The target was acetolactate synthase from Rhodobacterales: MIYKTLAPITLALVATAATAQEVIVPSGIDVQLYDVILEPATQTARFRFHAPDIGGENGVSFAQAVPDIQYLCDEIVVPGLAENGWMGGDVVISLSANKVAFGVAHPETIQYFQPFSIQAGACMWEDF

The starting nanobody, numbered sequentially along its chain, was: QVQLVESGGGLVQAGGSLRLSCAASGFTISDSFFWWYRQAPGKEREWVAAILVSKGSTWYADSVKGRFTISRDNAKNTVYLQMNSLKPEDTAVYYCNVAIRLARFRYDKYWGQGTQVTVSA

Here is the predicted structure of the unmutated complex.
Amino acid sequence: MIYKTLAPITLALVATAATAQEVIVPSGIDVQLYDVILEPATQTARFRFHAPDIGGENGVSFAQAVPDIQYLCDEIVVPGLAENGWMGGDVVISLSANKVAFGVAHPETIQYFQPFSIQAGACMWEDF
Amino acid sequence: QVQLVESGGGLVQAGGSLRLSCAASGFTISDSFFWWYRQAPGKEREWVAAILVSKGSTWYADSVKGRFTISRDNAKNTVYLQMNSLKPEDTAVYYCNVAIRLARFRYDKYWGQGTQVTVSA
């Protein structure tokens, strides 16, 4: 009677704690990706970044953040979607002074939101 | 040891030009993001320009757009700031800053010691 023991196949799961991922932007402010929401029904991808230095009298305004937001879409979001096989063409980038839950109103937190459409691998700035 | 050394500052009349250099040692600049910042007396440090060395992409603050040009020379391991049409309000200490890529989302950051630029009326 021959017993075959199956060798355990150990998949090395790299359990990265849900930590913010540092992202370098042209203005040099601190930016971390902290959440990605993919919405297949609307073909929309939401990339949510923490940027503690936005807003306020001495902070970075939306107008000053425009080059950073465009950079994030072109250089972080488009490649990240491609790596995951995402075919949707609509993107919303948010910068938030604090990490906040999606879908809950946070009137105390400064946030910038910018929609884009992806056209031929480039992010096209959209109006609301 | 990573080091950034700024040079090329000095006194210049309004409308003149200067070229700043940021010589890097202890790493190769090819996978780095560089910035120029400036700080005038009594003011907050202000971002001026940025370059992603690998792609050559550049960005500028509105106050310097069209007058300043950031560039790199990989063979000399150096980043430059060409400053044209200088104004008295450009008077500041200019700092070079680098983010060296260690991994996709991990960087080491370093500052230079600064170089003084003074623009006389």
């Amino acid at each position: 009677m021959i017993y075959k023991t199956l060798a355990p196949i150990t998949l090395a799961l790299v359990a990265t704690a849900a930590t913010a991922q540092e992202v370098i932007v042209p203005s040099g402010i601190d930016v971390q990706l902290y959440d990605v929401i993919l919405e297949p029904a609307t073909q929309t991808a939401r990339f949510r970044f923490h940027a503690p230095d936005i807003g306020g009298e001495n902070g970075v305004s939306f107008a000053q953040a425009v080059p950073d937001i465009q950079y994030l879409c072109d250089e972080i979001v488009v490649p990240g979607l491609a790596e995951n096989g995402w075919m949707g063409g609509d993107v919303v980038i948010s910068l938030s002074a604090n990490k906040v839950a999606f879908g809950v109103a946070h009137p105390e937190t400064i946030q910038y939101f910018q929609p884009f459409s992806i056209q031929a691998g480039a992010c096209m700035w959209e109006d609301f | 040891q990573v080091q950034l050394v700024e040079s090329g500052g000095g006194l210049v009349q309004a409308g003149g030009s200067l070229r700043l250099s940021c010589a890097a040692s202890g790493f190769t600049i090819s996978d780095s993001f560089f910035w120029w910042y400036r700080q005038a007396p009594g003011k907050e440090r202000e971002w001026v320009a940025a370059i992603l060395v690998s792609k050559g992409s550049t960005w500028y603050a509105d106050s310097v757009k069209g007058r300043f040009t950031i560039s790199r020379d990989n063979a000399k391991n150096t980043v430059y700031l060409q400053m044209n049409s200088l104004k008295p309000e450009d008077t500041a200490v200019y700092y070079c800053n680098v983010a060296i890529r260690l991994a996709r989302f991990r960087y080491d950051k370093y500052w230079g010691q600064g170089t003084q630029v003074t623009v006389s009326a």

All the structures and binding effects described here were predicted by computation, and none was measured.

The first design changed the nanobody's lysine 109 to leucine, and predicted affinity fell sharply. Lys109, in CDR3, had formed a salt bridge with the target's Glu22. Leucine had no charge to offer that glutamate, and the variant could not be placed reliably on the target.

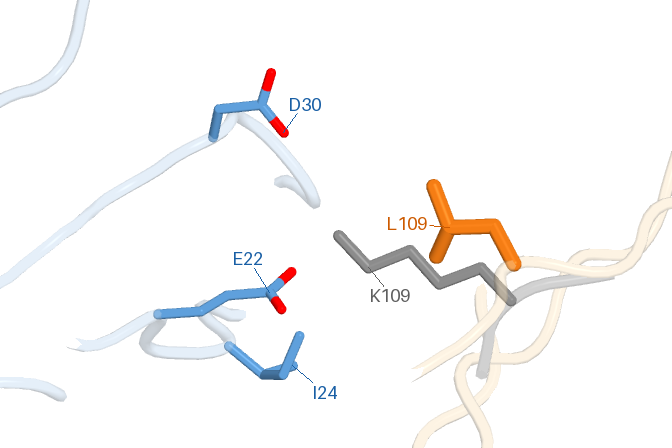
Lysine 109 to leucine is overlaid on the earlier pose, with the old side chain gray, the new one orange, and target Glu22, Ile24 and Asp30 blue. Only one of the repeated predictions is pictured each time, with dashes for its possible hydrogen bonds; the text goes by what most predictions agree on, which may be fewer bonds.

Changing arginine 104 to aspartate, also in CDR3, was predicted to diminish binding greatly. The arginine had paired with Glu83 on a target helix. No dependable pose emerged, plausibly because the replacement turned an attraction between opposite charges into a repulsion.

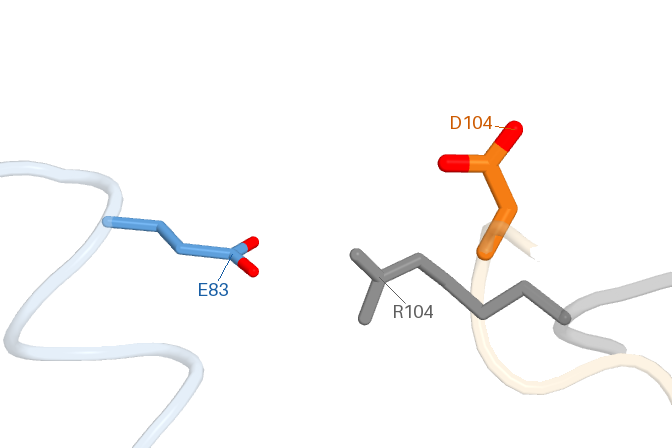
Arginine 104 to aspartate is shown with target Glu83.

The next design combined arginine 104 to tryptophan with phenylalanine 105 to tyrosine, and it underperformed in silico. The original residues had met the target's Glu83 and Gln21, respectively, whereas the new arrangement was uncertain. Losing the salt bridge was a likely cost, though neither replacement was tested alone.

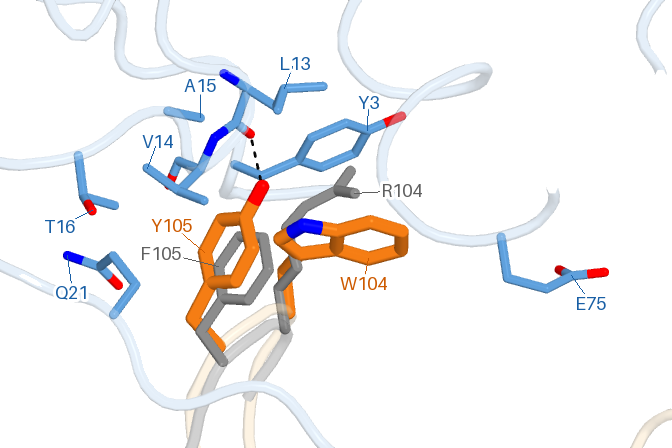
Arginine 104 to tryptophan and phenylalanine 105 to tyrosine appear with target residues including Leu13, Gln21 and Glu75.

With lysine 55 to glutamine and alanine 99 to valine, the nanobody was predicted to bind much more weakly. Lys55 in CDR2 had made a salt bridge to the target's Glu75, while Ala99 in CDR3 had only grazed its Ile24. Either the missing charge or the added bulk might have explained why no clear binding mode remained.

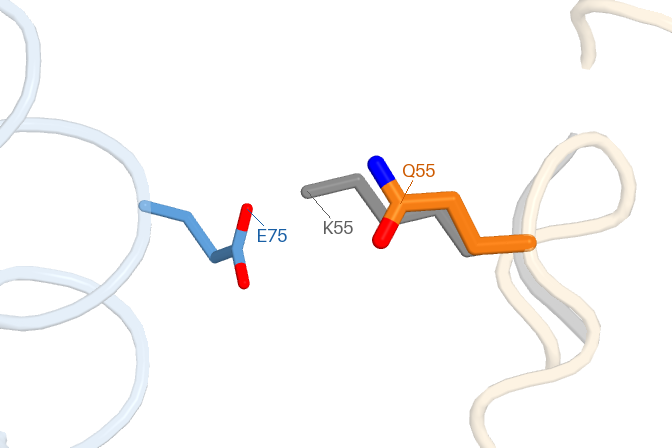
Lysine 55 to glutamine is overlaid on the earlier pose beside target Glu75.

Alanine 50 to leucine came with tyrosine 107 to histidine, and predicted affinity fell steeply. Ala50 in CDR2 had rested against the target's Pro26, and Tyr107 in CDR3 against its Ile24. Leucine may have crowded the proline, but the modelled complex was too uncertain to show it.

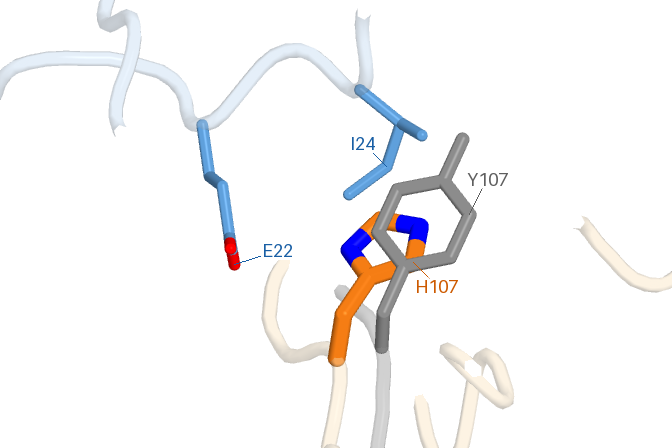
Tyrosine 107 to histidine is superimposed on the earlier pose with target Glu22 and Ile24.

A design carrying alanine 50 to valine, phenylalanine 105 to threonine and tyrosine 107 to arginine underperformed badly in silico. Those positions had touched the target's Pro26, Gln21 and Ile24, respectively. Two rings gave way to polar side chains as a small residue gained a branch, and without a settled pose the effects could not be separated.

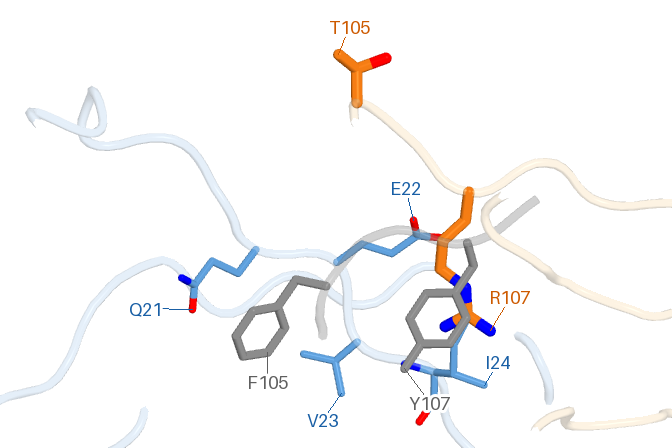
Phenylalanine 105 to threonine and tyrosine 107 to arginine are overlaid on the earlier pose along target Gln21 through Ile24.

On its own, phenylalanine 33 to valine was predicted to diminish binding severely. This CDR1 ring had lain against the target's Ile24, Pro26 and Tyr71. Valine was still hydrophobic but probably too short to span that patch, and no convincing complex formed in the model.

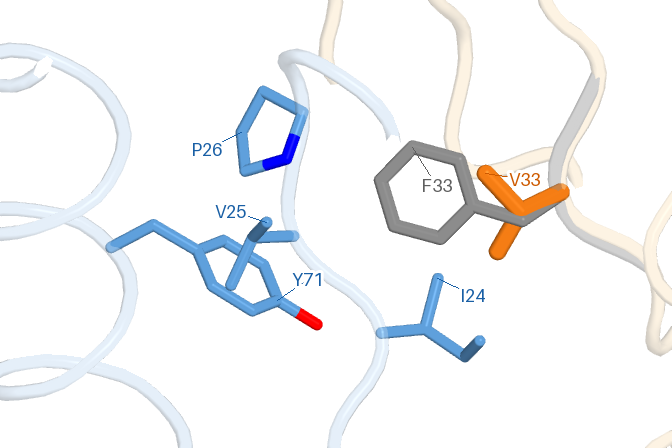
Phenylalanine 33 to valine is set on the earlier pose near target Ile24, Pro26 and Tyr71.

When lysine 55 to arginine was paired with tyrosine 107 to aspartate, predicted affinity fell far below the running best. The nanobody's placement became unclear. Arginine kept the charge that had suited the target's Glu75, so suspicion leaned toward the aspartate, which brought an acid near the target's nonpolar Ile24 and acidic Glu22.

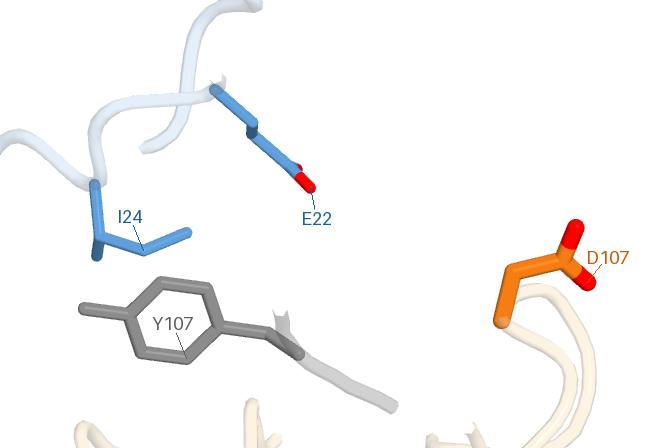
Tyrosine 107 to aspartate is overlaid on the earlier pose with target Glu22 and Ile24.

Lysine 55 to arginine, phenylalanine 105 to glutamine and lysine 109 to tyrosine together gave a design predicted to bind far more weakly. These replacements altered the partners of the target's Glu75, Gln21 and Glu22, and left no trustworthy pose. Losing the ring at 105 and the charge at 109 may both have mattered. The starting nanobody remained the running best.

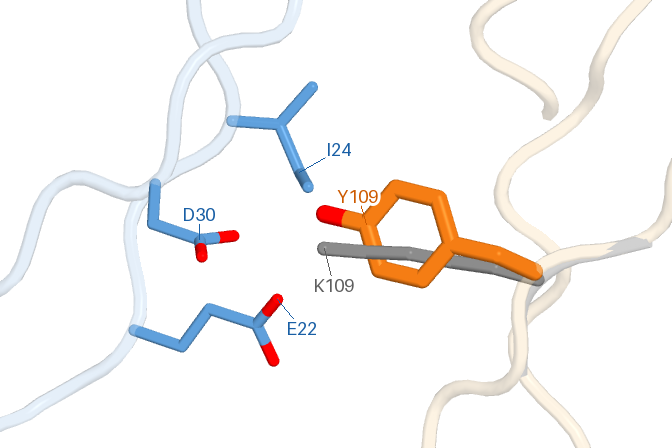
Lysine 109 to tyrosine is superimposed on the earlier pose beside target Glu22, Ile24 and Asp30.

Changing arginine 106 to valine was predicted to boost binding, and this design became the running best. Neither side chain at this CDR3 position held a lasting contact with the target, but the neighboring Phe105 now also packed against the target's Val23. The benefit may therefore have come indirectly, through the shape of the loop.

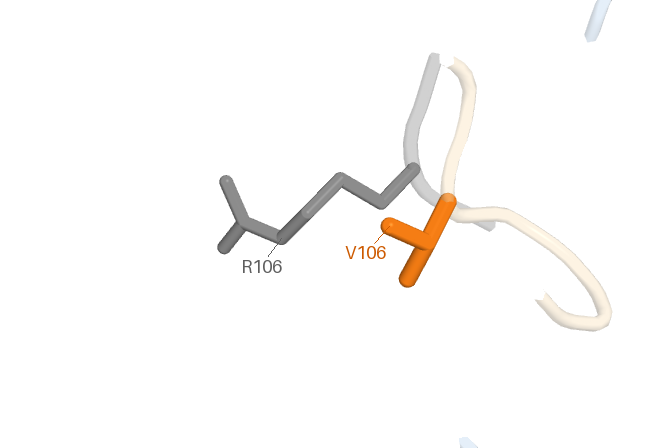
Arginine 106 to valine is shown with no target residue near enough to draw.

On that background, phenylalanine 33 to leucine with tyrosine 107 to isoleucine underperformed heavily in silico. Both rings had touched the target's Ile24, with Phe33 also reaching its Pro26 and Tyr71. The variant found no reliable fit, again suggesting that hydrophobicity alone was not enough at 33, although the second replacement clouded that reading.

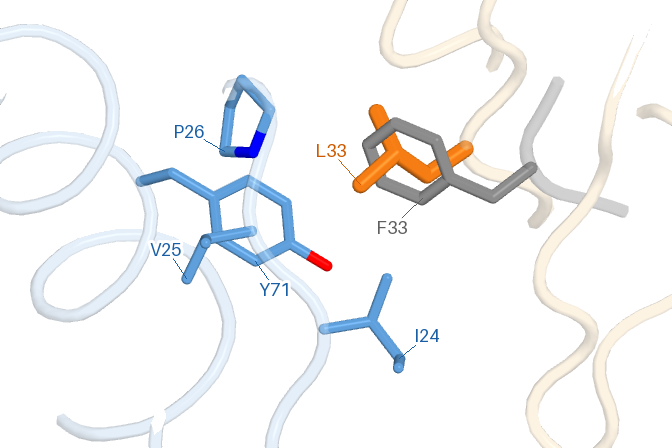
Phenylalanine 33 to leucine appears with target Ile24, Val25, Pro26 and Tyr71.

Next came alanine 50 to serine, tryptophan 59 to tyrosine and phenylalanine 105 to tyrosine. Predicted affinity rose, and all three were carried forward. Ser50 stayed against the target's Pro26 and added a hydrogen bond to its backbone, a role well suited to a small polar residue. Tyr59, in CDR2, kept the tryptophan's contacts with target Pro26 and Tyr71 and also reached Pro67.

Tyr105 only brushed the target's Glu22 and Ile76, where phenylalanine had packed against Gln21, Val23 and Ile76. Elsewhere, the nanobody's Trp35 gained a hydrogen bond to the backbone of target Val25, its Trp47 met target Pro67, and its Leu52 met target Glu75. The fit seemed to have improved broadly, and no single replacement could claim the credit.

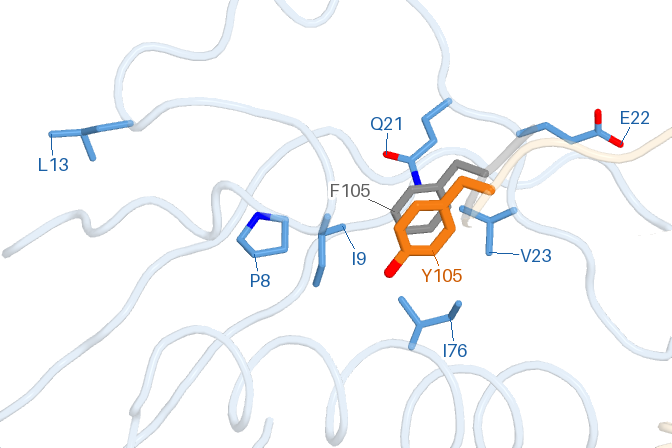
Phenylalanine 105 to tyrosine is shown among target residues including Gln21, Glu22, Val23 and Ile76.

With leucine 52 to phenylalanine and arginine 104 to aspartate, the design was predicted to bind more weakly than the running best. Phe52 leaned on the target's Glu75 as leucine had, but Asp104 lost the link to its Glu83 and found no regular partner. That loss probably outweighed a new contact between the nanobody's Tyr105 and target Val23.

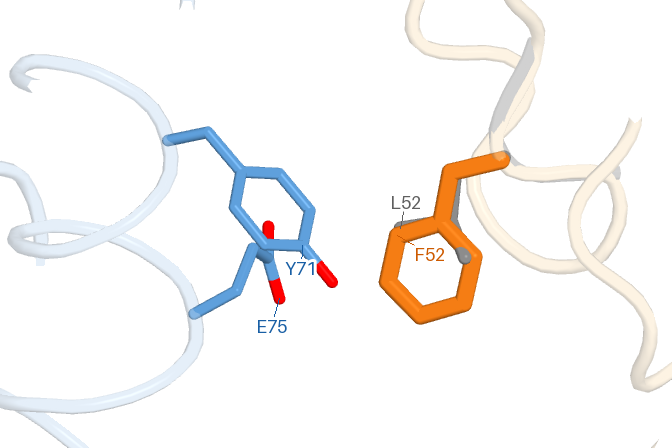
Leucine 52 to phenylalanine appears beside target Tyr71 and Glu75.

Valine 106 to threonine with tyrosine 107 to glycine outperformed the running best in silico and took its place. Thr106 settled against the target's Glu22, where valine had held no contact, while Gly107 gave up the packing on target Ile24. Meanwhile, the nanobody's Tyr105 gained contact with target Val23 and a backbone-to-backbone hydrogen bond with Ile24. Glycine's flexibility may have let CDR3 lie closer along the target, though the two replacements were not separated.

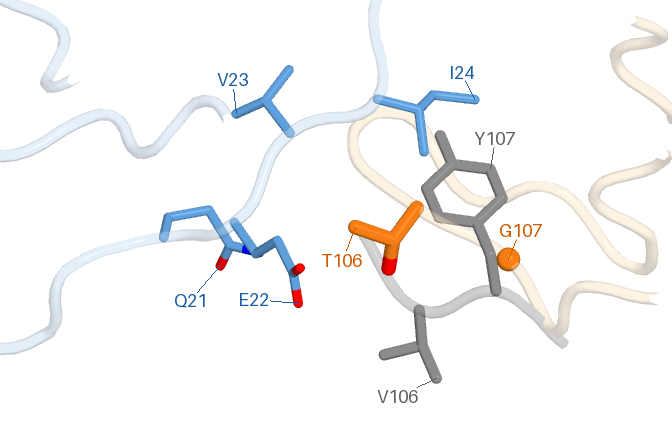
Valine 106 to threonine and tyrosine 107 to glycine are shown along target Gln21 through Ile24, with the old binder laid onto the new pose.

Combining tyrosine 59 to phenylalanine, arginine 104 to histidine and threonine 106 to histidine was predicted to diminish binding greatly. Phe59 kept the target's Pro26 and Tyr71 but missed Pro67. His104 retained neither the arginine's packing on target Pro79 nor its bridge to Glu83, as might be expected of a shorter, mostly neutral residue. His106 merely skimmed target Glu22 and Ile24. The nanobody's Leu52 and Tyr105 also parted from target Glu75 and Gln21, respectively.

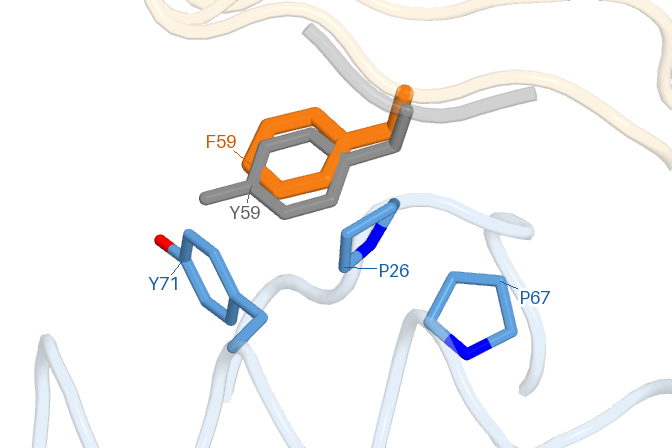
Tyrosine 59 to phenylalanine is shown with target Pro26, Pro67 and Tyr71.

With tyrosine 59 to phenylalanine, leucine 102 to histidine and tyrosine 105 to leucine, predicted affinity fell sharply. Phe59 again missed the target's Pro67, and His102 in CDR3 lost the leucine's hydrophobic contact with target Ile24. Tyr105 had engaged the target's Gln21, Val23 and Ile76 as well as the Ile24 backbone, whereas Leu105 made only glancing contact with Glu22 and Ile24. The ring may have helped hold the two backbones together.

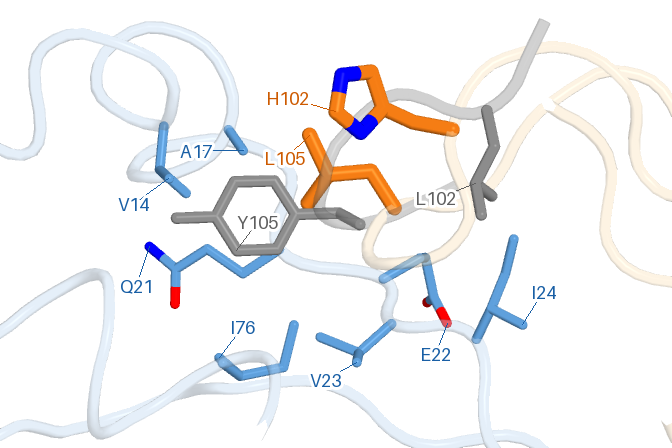
Leucine 102 to histidine and tyrosine 105 to leucine appear with target residues including Gln21, Val23, Ile24 and Ile76.

The best design overall carried Ser50, Tyr59, Tyr105, Thr106 and Gly107. It had a confidently modelled interface and was predicted to bind far more tightly than the start.

Its sequence was: QVQLVESGGGLVQAGGSLRLSCAASGFTISDSFFWWYRQAPGKEREWVASILVSKGSTYYADSVKGRFTISRDNAKNTVYLQMNSLKPEDTAVYYCNVAIRLARYTGDKYWGQGTQVTVSA

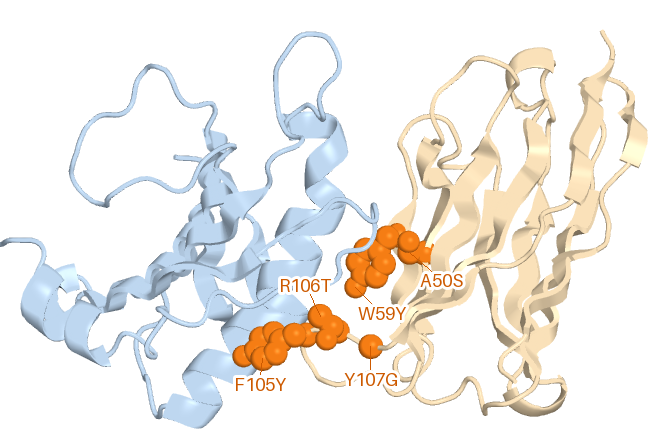
The whole final complex shows the target in pale blue and the nanobody in pale orange, with side chains that differ from the start as orange spheres.

So what did this target want from a binder? The predictions favored aromatic cover for the target's loop around Ile24 and Pro26 and its helical Pro67 and Tyr71, supplied by the nanobody's Phe33, Trp35, Trp47 and Tyr59. They also favored hydrogen bonds to that loop's backbone, from the two tryptophans, a small serine at 50 and the main chain of Tyr105. In CDR3, the preferred combination had a nonpolar Leu102, a ring at 105, and threonine followed by glycine. Long, positive side chains at 55 and 104 answered the target's Glu75 and Glu83.

The predictions argued against shrinking Phe33, giving up Arg104, or putting leucine in place of Lys109, even though the salt bridge from that lysine was absent from the final interface. Bulk at 50, phenylalanine at 59, charge at 107 and nonaromatic residues at 105 also looked unfavorable, but less certainly, since each was tried only alongside other replacements.